# Substitutions in a minibinder against a bacterial glutaredoxin-related protein

The target is a bacterial glutaredoxin-related protein: MIKIYGMPTCPYCAFVDEQVKGDKRFKVIDIGADVHYMSAFMHLRDNSPVFDHSKAIGDIGIPAFVLEDGTVTLKPEDVGLKEYNPSSDAPSCSIDGKGC

The starting minibinder is: QLFNLGKGASVDAEVDKDGRFTATFFKDGVEVERLEISPDSKEDSLFFKRLMRVMNKFMKENGLHSQKAAVAFYNVERMFFNRWRRKQ

Computed backbone of the complex, before any changes:
């Protein structure tokens, strides 16, 4: 089971969530729904180097994917999913999907 | 600690020595919202949800979509999370 940490108000997370709806290979974890879910995400973020770039640019690092073997990736393509590609001509809360 | 979100918006988040958490939201130097939870409250999980809702609304209403606002959002949450962790 692949865990997906994110927030449904983030368009990058919403796009991923739609792709995995009803798919038992994935479990979506809303980090804003419970302090314990936030705790799990912050532990992951503090201990995985894949978040180094996100931290450096002040981004959150979601959606984040945790594979069964503990591998962490921020790339939907690594788990067979498509990434949201918004128009750069109409900026919104979802420009990079990380700051909503 | 005061976080500048841009567009005249800011949030001041503090944990005092007794463990009281306060988040105060400002627009153009004027307080527009204040959230507080006492050190001995047992409602920390509910308060976390309320804090998230208030912060998301504040960012949306003020058009705050920047990386600076995102950082401020997470730093406020991390301050509350660190307070919550110490109580466990």
């Amino acid at each position: 089971m692949i865990k997906i940490y994110g927030m449904p108000t983030c368009p990058y997370c919403a796009f991923v969530d739609e792709q995995v709806k009803g798919d038992k290979r994935f479990k979506v974890i809303d980090i804003g729904a419970d302090v314990h879910y936030m705790s799990a995400f912050m532990h992951l973020r503090d201990n995985s180097p894949v978040f180094d770039h996100s931290k450096a640019i002040g981004d959150i690092g979601i959606p984040a994917f945790v594979l069964e073997d503990g591998t962490v990736t921020l790339k939907p393509e690594d788990v067979g999913l498509k990434e949201y590609n918004p128009s750069s001509d109409a900026p919104s809360c979802s420009i990079d999907g990380k700051g909503c | 600690q005061l976080f500048n979100l841009g567009k005249g918006a800011s949030v001041d988040a503090e944990v005092d020595k007794d463990g009281r958490f306060t988040a105060t939201f400002f627009k153009d130097g004027v307080e527009v919202e204040r959230l507080e939870i006492s050190p001995d409250s047992k409602e920390d999980s509910l308060f976390f949800k309320r804090l998230m809702r208030v912060m998301n609304k504040f960012m949306k209403e003020n058009g705050l979509h920047s990386q600076k606002a995102a950082v401020a959002f997470y730093n406020v949450e991390r301050m509350f999370f660190n307070r919550w962790r110490r109580k466990q």

All structures and outcomes here are computed rather than measured, with binding effects predicted from computational models of the interface.

Round 1. The binder takes isoleucine in place of Lys49, a first-helix residue that grazes the target's Ala33. The calculations indicate that this disfavors complex formation, so the starting design remains the incumbent. The variant cannot be placed reliably on the target, which leaves the cause uncertain.

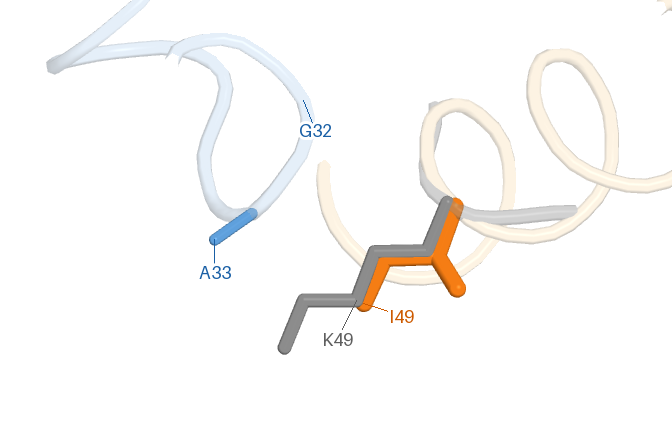
Isoleucine in place of Lys49, overlaid on the earlier pose near target Gly32 and Ala33, with the old side chain gray, the new one orange and target residues blue. In every panel, a dashed line is a polar contact in that particular model; a bond that most other predictions lack is treated as absent in the text.

Round 2. Glutamate goes in place of Ser45, which only brushes target Val35 from the first helix. Once it is in the sequence, predicted affinity is far higher, and this variant becomes the incumbent. Glu45 lies against target Val35 and His36 and hydrogen-bonds to the histidine. Its reach probably helps seat the whole binder, since Lys49 gains a salt bridge to target Asp34, while Phe73 and Tyr74 pick up target Met7 and Met42, respectively.

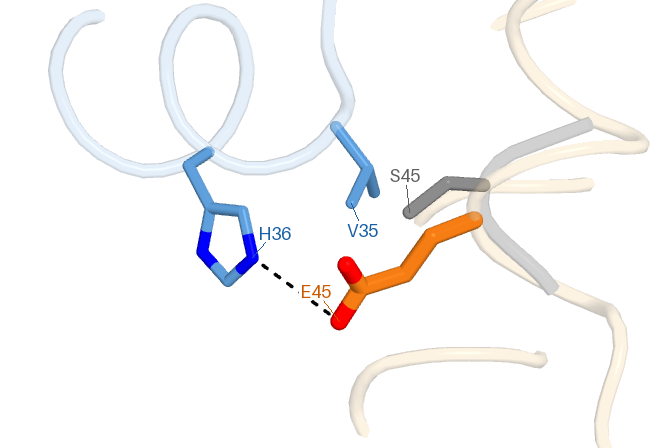
Glutamate in place of Ser45, with target Val35 and His36.

Round 3. On the second helix, valine stands in place of Phe81, whose ring covers target Met38, Ser39 and Met42. The mutant's predicted binding is roughly preserved, and the incumbent stays. Valine keeps those partners, but the pose shifts. Among other changes, Arg78 gains a salt bridge to target Asp46 while Glu45 loses its hydrogen bond and Lys49 its salt bridge, so gains and losses may cancel.

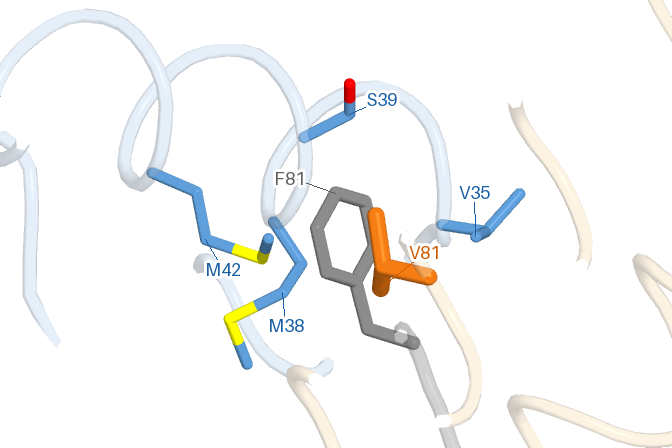
Valine in place of Phe81, with target Val35, Met38, Ser39 and Met42.

Round 4. This round puts valine in place of Glu77, a second-helix residue in glancing contact with target Met7, Gly32 and Met38. Assessed against the target, the variant shows a large loss in predicted affinity and is dropped. Valine only skims Met38, and the binder shifts, losing the Lys49 salt bridge and the contacts of Met52 and Met59 with target Ala33 and Thr9. A short, β-branched side chain may fit this helical site poorly.

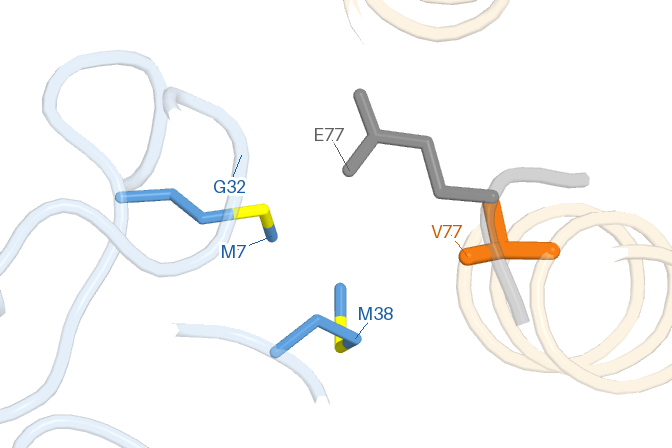
Valine in place of Glu77, near target Met7, Gly32 and Met38.

Round 5. Phenylalanine comes in place of Tyr74, which extends from the second helix into a hydrophobic patch of target Met7, Ile31, Met38, Met42 and Ile60. With this substitution, computed affinity stays about where it was, and the incumbent holds. The ring leaves Met7 but adds target Phe41 and Arg45, suggesting that the hydroxyl is dispensable.

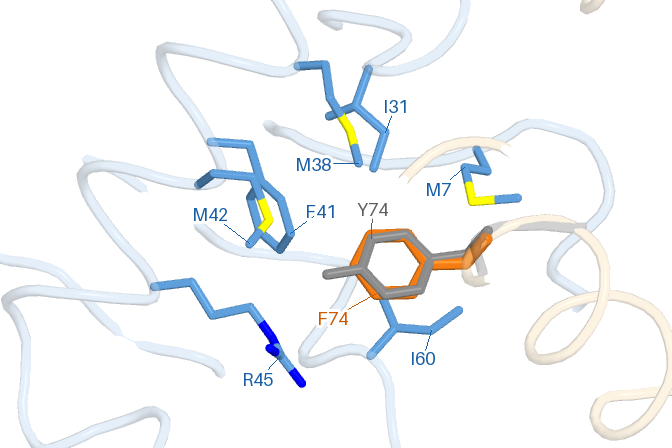
Phenylalanine in place of Tyr74, among target Met7, Ile31, Met38, Phe41, Met42, Arg45 and Ile60.

Round 6. The second helix takes valine in place of Ala70, which lightly touches target Met7, Thr9, Cys10 and Ile60. In silico, this should hardly alter affinity, so alanine stays. Valine rests against target Thr9 and Cys93, but the binder's Phe48, Met52 and Tyr74 each give up some packing, which may offset the gain.

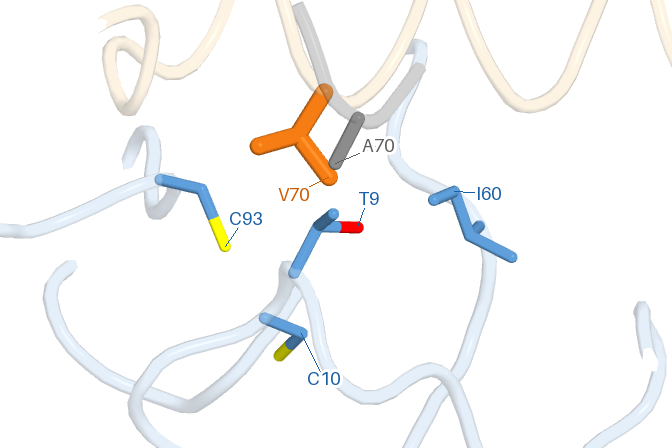
Valine in place of Ala70, with target Thr9, Cys10, Ile60 and Cys93.

Round 7. Methionine goes in place of Phe73, a second-helix residue lying against the target's loop residues Met7 and Thr9. The calculations indicate an essentially neutral effect on complex formation, and the incumbent is kept. Met73 finds no stable contact with the target, so the ring's packing probably contributes little.

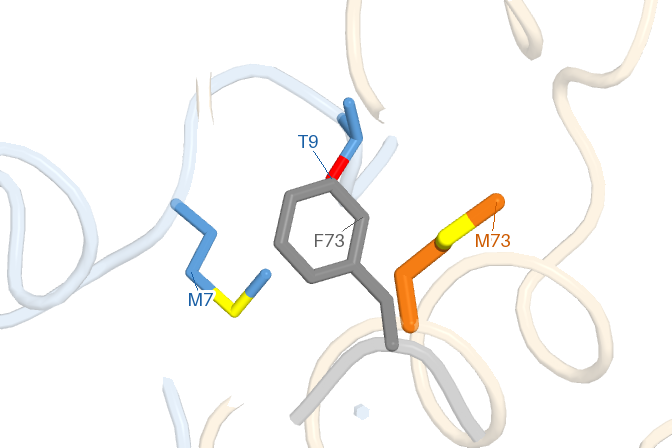
Methionine in place of Phe73, near target Met7 and Thr9.

Round 8. Isoleucine is tried in place of Tyr74, the ring in the target's methionine-rich patch. Once it is in the sequence, predicted affinity is far lower, and tyrosine stays. Ile74 reaches only target Ile60, and the binder's Lys49 loses its salt bridge. Given that phenylalanine is tolerated, the patch seems to need the reach and breadth of a ring as well as hydrophobicity.

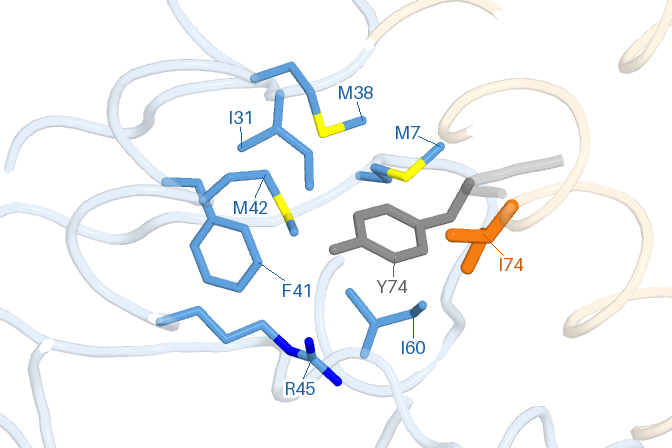
Isoleucine in place of Tyr74, with target residues including Met7, Ile31, Met38, Met42 and Ile60.

Round 9. The first helix takes glutamine in place of Met59, which leans on target Thr9. In this mutant, modelled binding is about preserved, leaving the incumbent unchanged. Glutamine keeps the contact and hydrogen-bonds to the Thr9 backbone, but losses elsewhere, including the Lys49 salt bridge to target Asp34, may balance that.

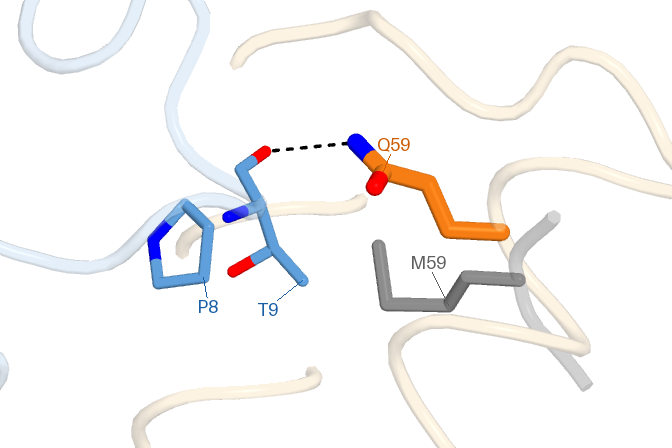
Glutamine in place of Met59, beside target Pro8 and Thr9.

Round 10. Tryptophan comes in place of Phe73, the neighbor of target Met7 and Thr9. Against the target, this variant shows no real change in predicted affinity and is not retained. The indole contacts only Met7, so extra aromatic surface appears to buy nothing here.

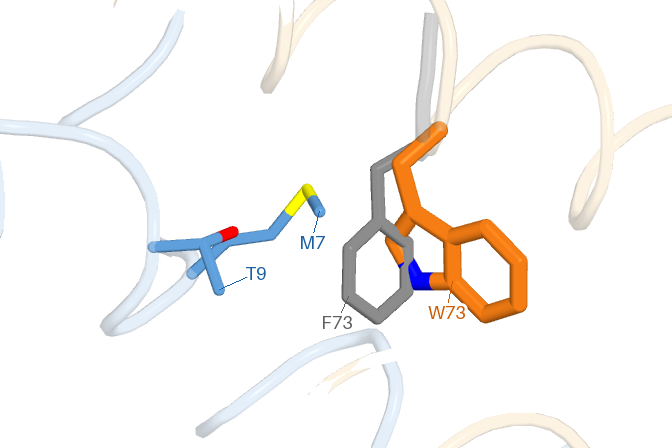
Tryptophan in place of Phe73, with target Met7 and Thr9.

Round 11. The substitution is tryptophan in place of Tyr74, which contacts target Met7, Ile31, Met38, Met42 and Ile60. With it, computed affinity stays roughly level, and tyrosine is kept. Tryptophan holds Met7 and Ile60 and trades the rest for target Arg45. Its broad face may make up for the lost partners in a way isoleucine cannot.

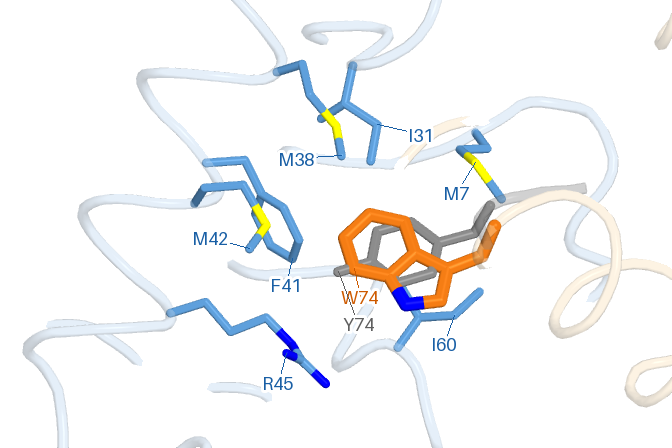
Tryptophan in place of Tyr74, with target residues including Met7, Met38, Arg45 and Ile60.

Round 12. Methionine goes in place of Glu77, which makes only marginal contact with target Met7, Gly32 and Met38. In silico, this should raise affinity, and the variant becomes the incumbent, carrying Glu45 with it. Met77 settles against target Ile31 and Met38. The likely benefit is that it removes a charge from nonpolar surroundings while offering the length and flexibility that valine lacks.

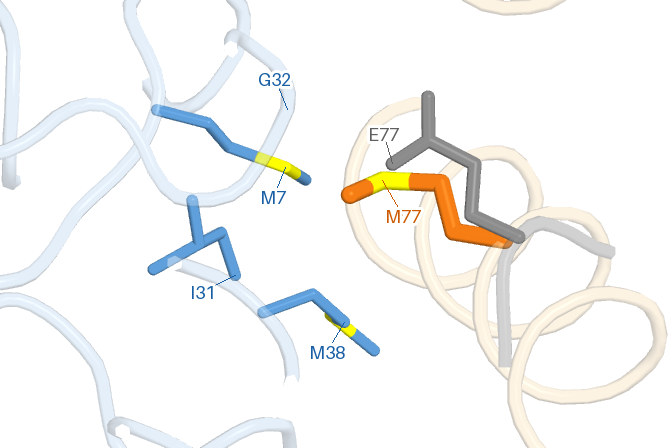
Methionine in place of Glu77, with target Met7, Ile31, Gly32 and Met38.

Round 13. Tyrosine stands in place of Phe48, a first-helix ring lying across target Gly32, Asp34, Val35 and Met38. The calculations indicate little effect on complex formation, so phenylalanine stays. Tyrosine hydrogen-bonds to the backbone of target Ile31 and exchanges Met38 for target Ala33. The new bond may only repay the cost of desolvating the hydroxyl.

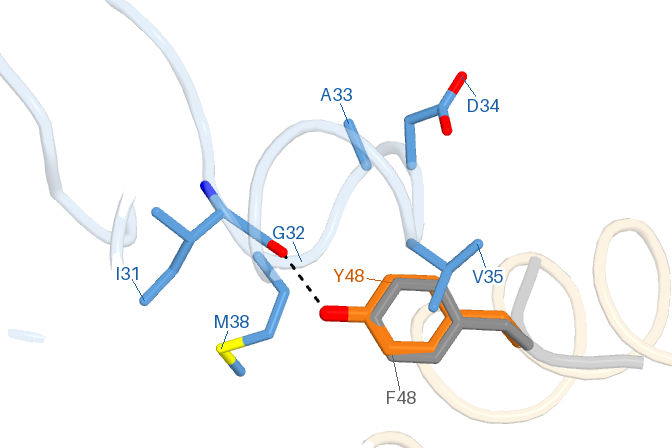
Tyrosine in place of Phe48, beside target Ile31 through Val35 and Met38.

Round 14. The second helix takes serine in place of Val71, which sits against target Ile60. Once serine is in the sequence, expected affinity is far lower, and the incumbent stands. Ser71 merely grazes target Gly58. Gln67 loses both its packing against target Tyr12 and its hydrogen bond to target Asp59, and Met59 comes off target Thr9. Valine's small hydrophobic contact apparently steadies this whole end of the interface.

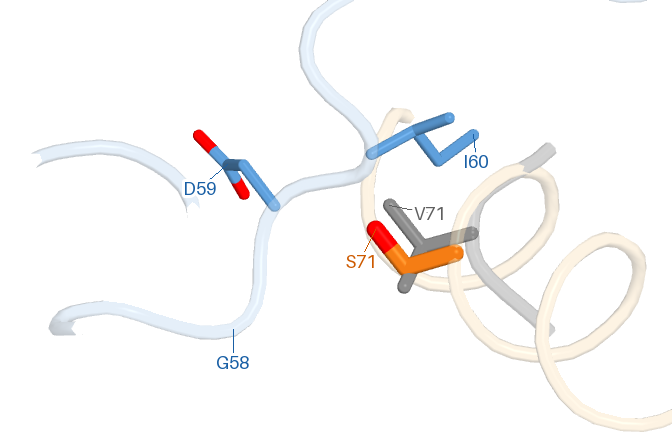
Serine in place of Val71, near target Gly58, Asp59 and Ile60.

Round 15. Glutamine is tried in place of Phe73, which still rests on target Met7 and Thr9. The mutant's predicted binding is enhanced, making it the incumbent. Gln73 both contacts and hydrogen-bonds to Thr9, while the binder's Met77 now reaches target Met7. A polar partner seems to suit the threonine better than the nonpolar alternatives, although methionine and tryptophan were tested here before Met77 was present.

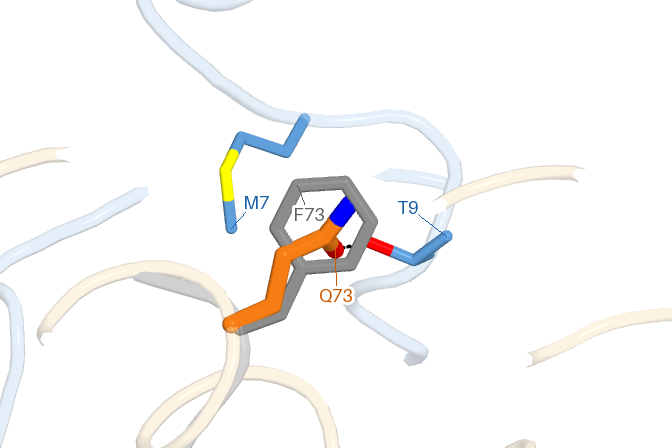
Glutamine in place of Phe73, with target Met7 and Thr9.

Round 16. Leucine goes in place of Phe81, which lies over the target's helical Met38, Ser39 and Met42. Assessed against the target, the variant shows no appreciable change in predicted affinity, and the incumbent remains. Leucine keeps those contacts and adds target Val35. Together with the valine result, this suggests that the site does not require a ring.

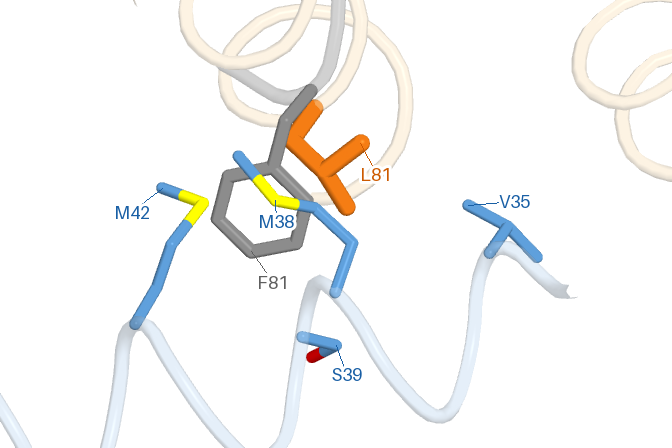
Leucine in place of Phe81, with target Val35, Met38, Ser39 and Met42.

The best design overall carries glutamate in place of Ser45, glutamine in place of Phe73 and methionine in place of Glu77, and is predicted to bind far better than the start: QLFNLGKGASVDAEVDKDGRFTATFFKDGVEVERLEISPDSKEDELFFKRLMRVMNKFMKENGLHSQKAAVAQYNVMRMFFNRWRRKQ

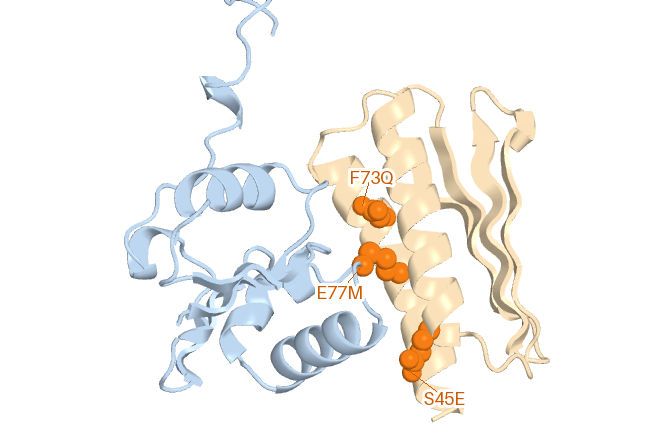
The final complex, with the target pale blue, the binder pale orange and the side chains that differ from the start as orange spheres.

For this target, the predictions favor a hydrophobic center with polar partners around it. The center wants an aromatic ring at binder position 74, against target Met38, Phe41, Met42 and Ile60, and a long, flexible nonpolar side chain at 77, against target Met7, Ile31 and Met38. Valine at 71 covers target Ile60, and phenylalanine or tyrosine at 48 lies over target Gly32, Asp34 and Val35. Position 81 accepts phenylalanine, leucine or valine about equally.

Around that center, the models favor glutamate at binder position 45, bonding to target His36, and glutamine at 73, bonding to target Thr9. The binder's Gln67 and Arg85 also pair with target Asp59 and Asp46, and its Trp84 covers target Val35 and His36, though these positions are untested. An added hydrogen bond is no guarantee, as those to the target backbone from positions 48 and 59 bring no predicted gain. The predictions argue most strongly against isoleucine at 74, valine at 77 and serine at 71, all of which seem to leave hydrophobic target surface poorly covered. For less clear reasons, they also disfavor isoleucine in place of Lys49.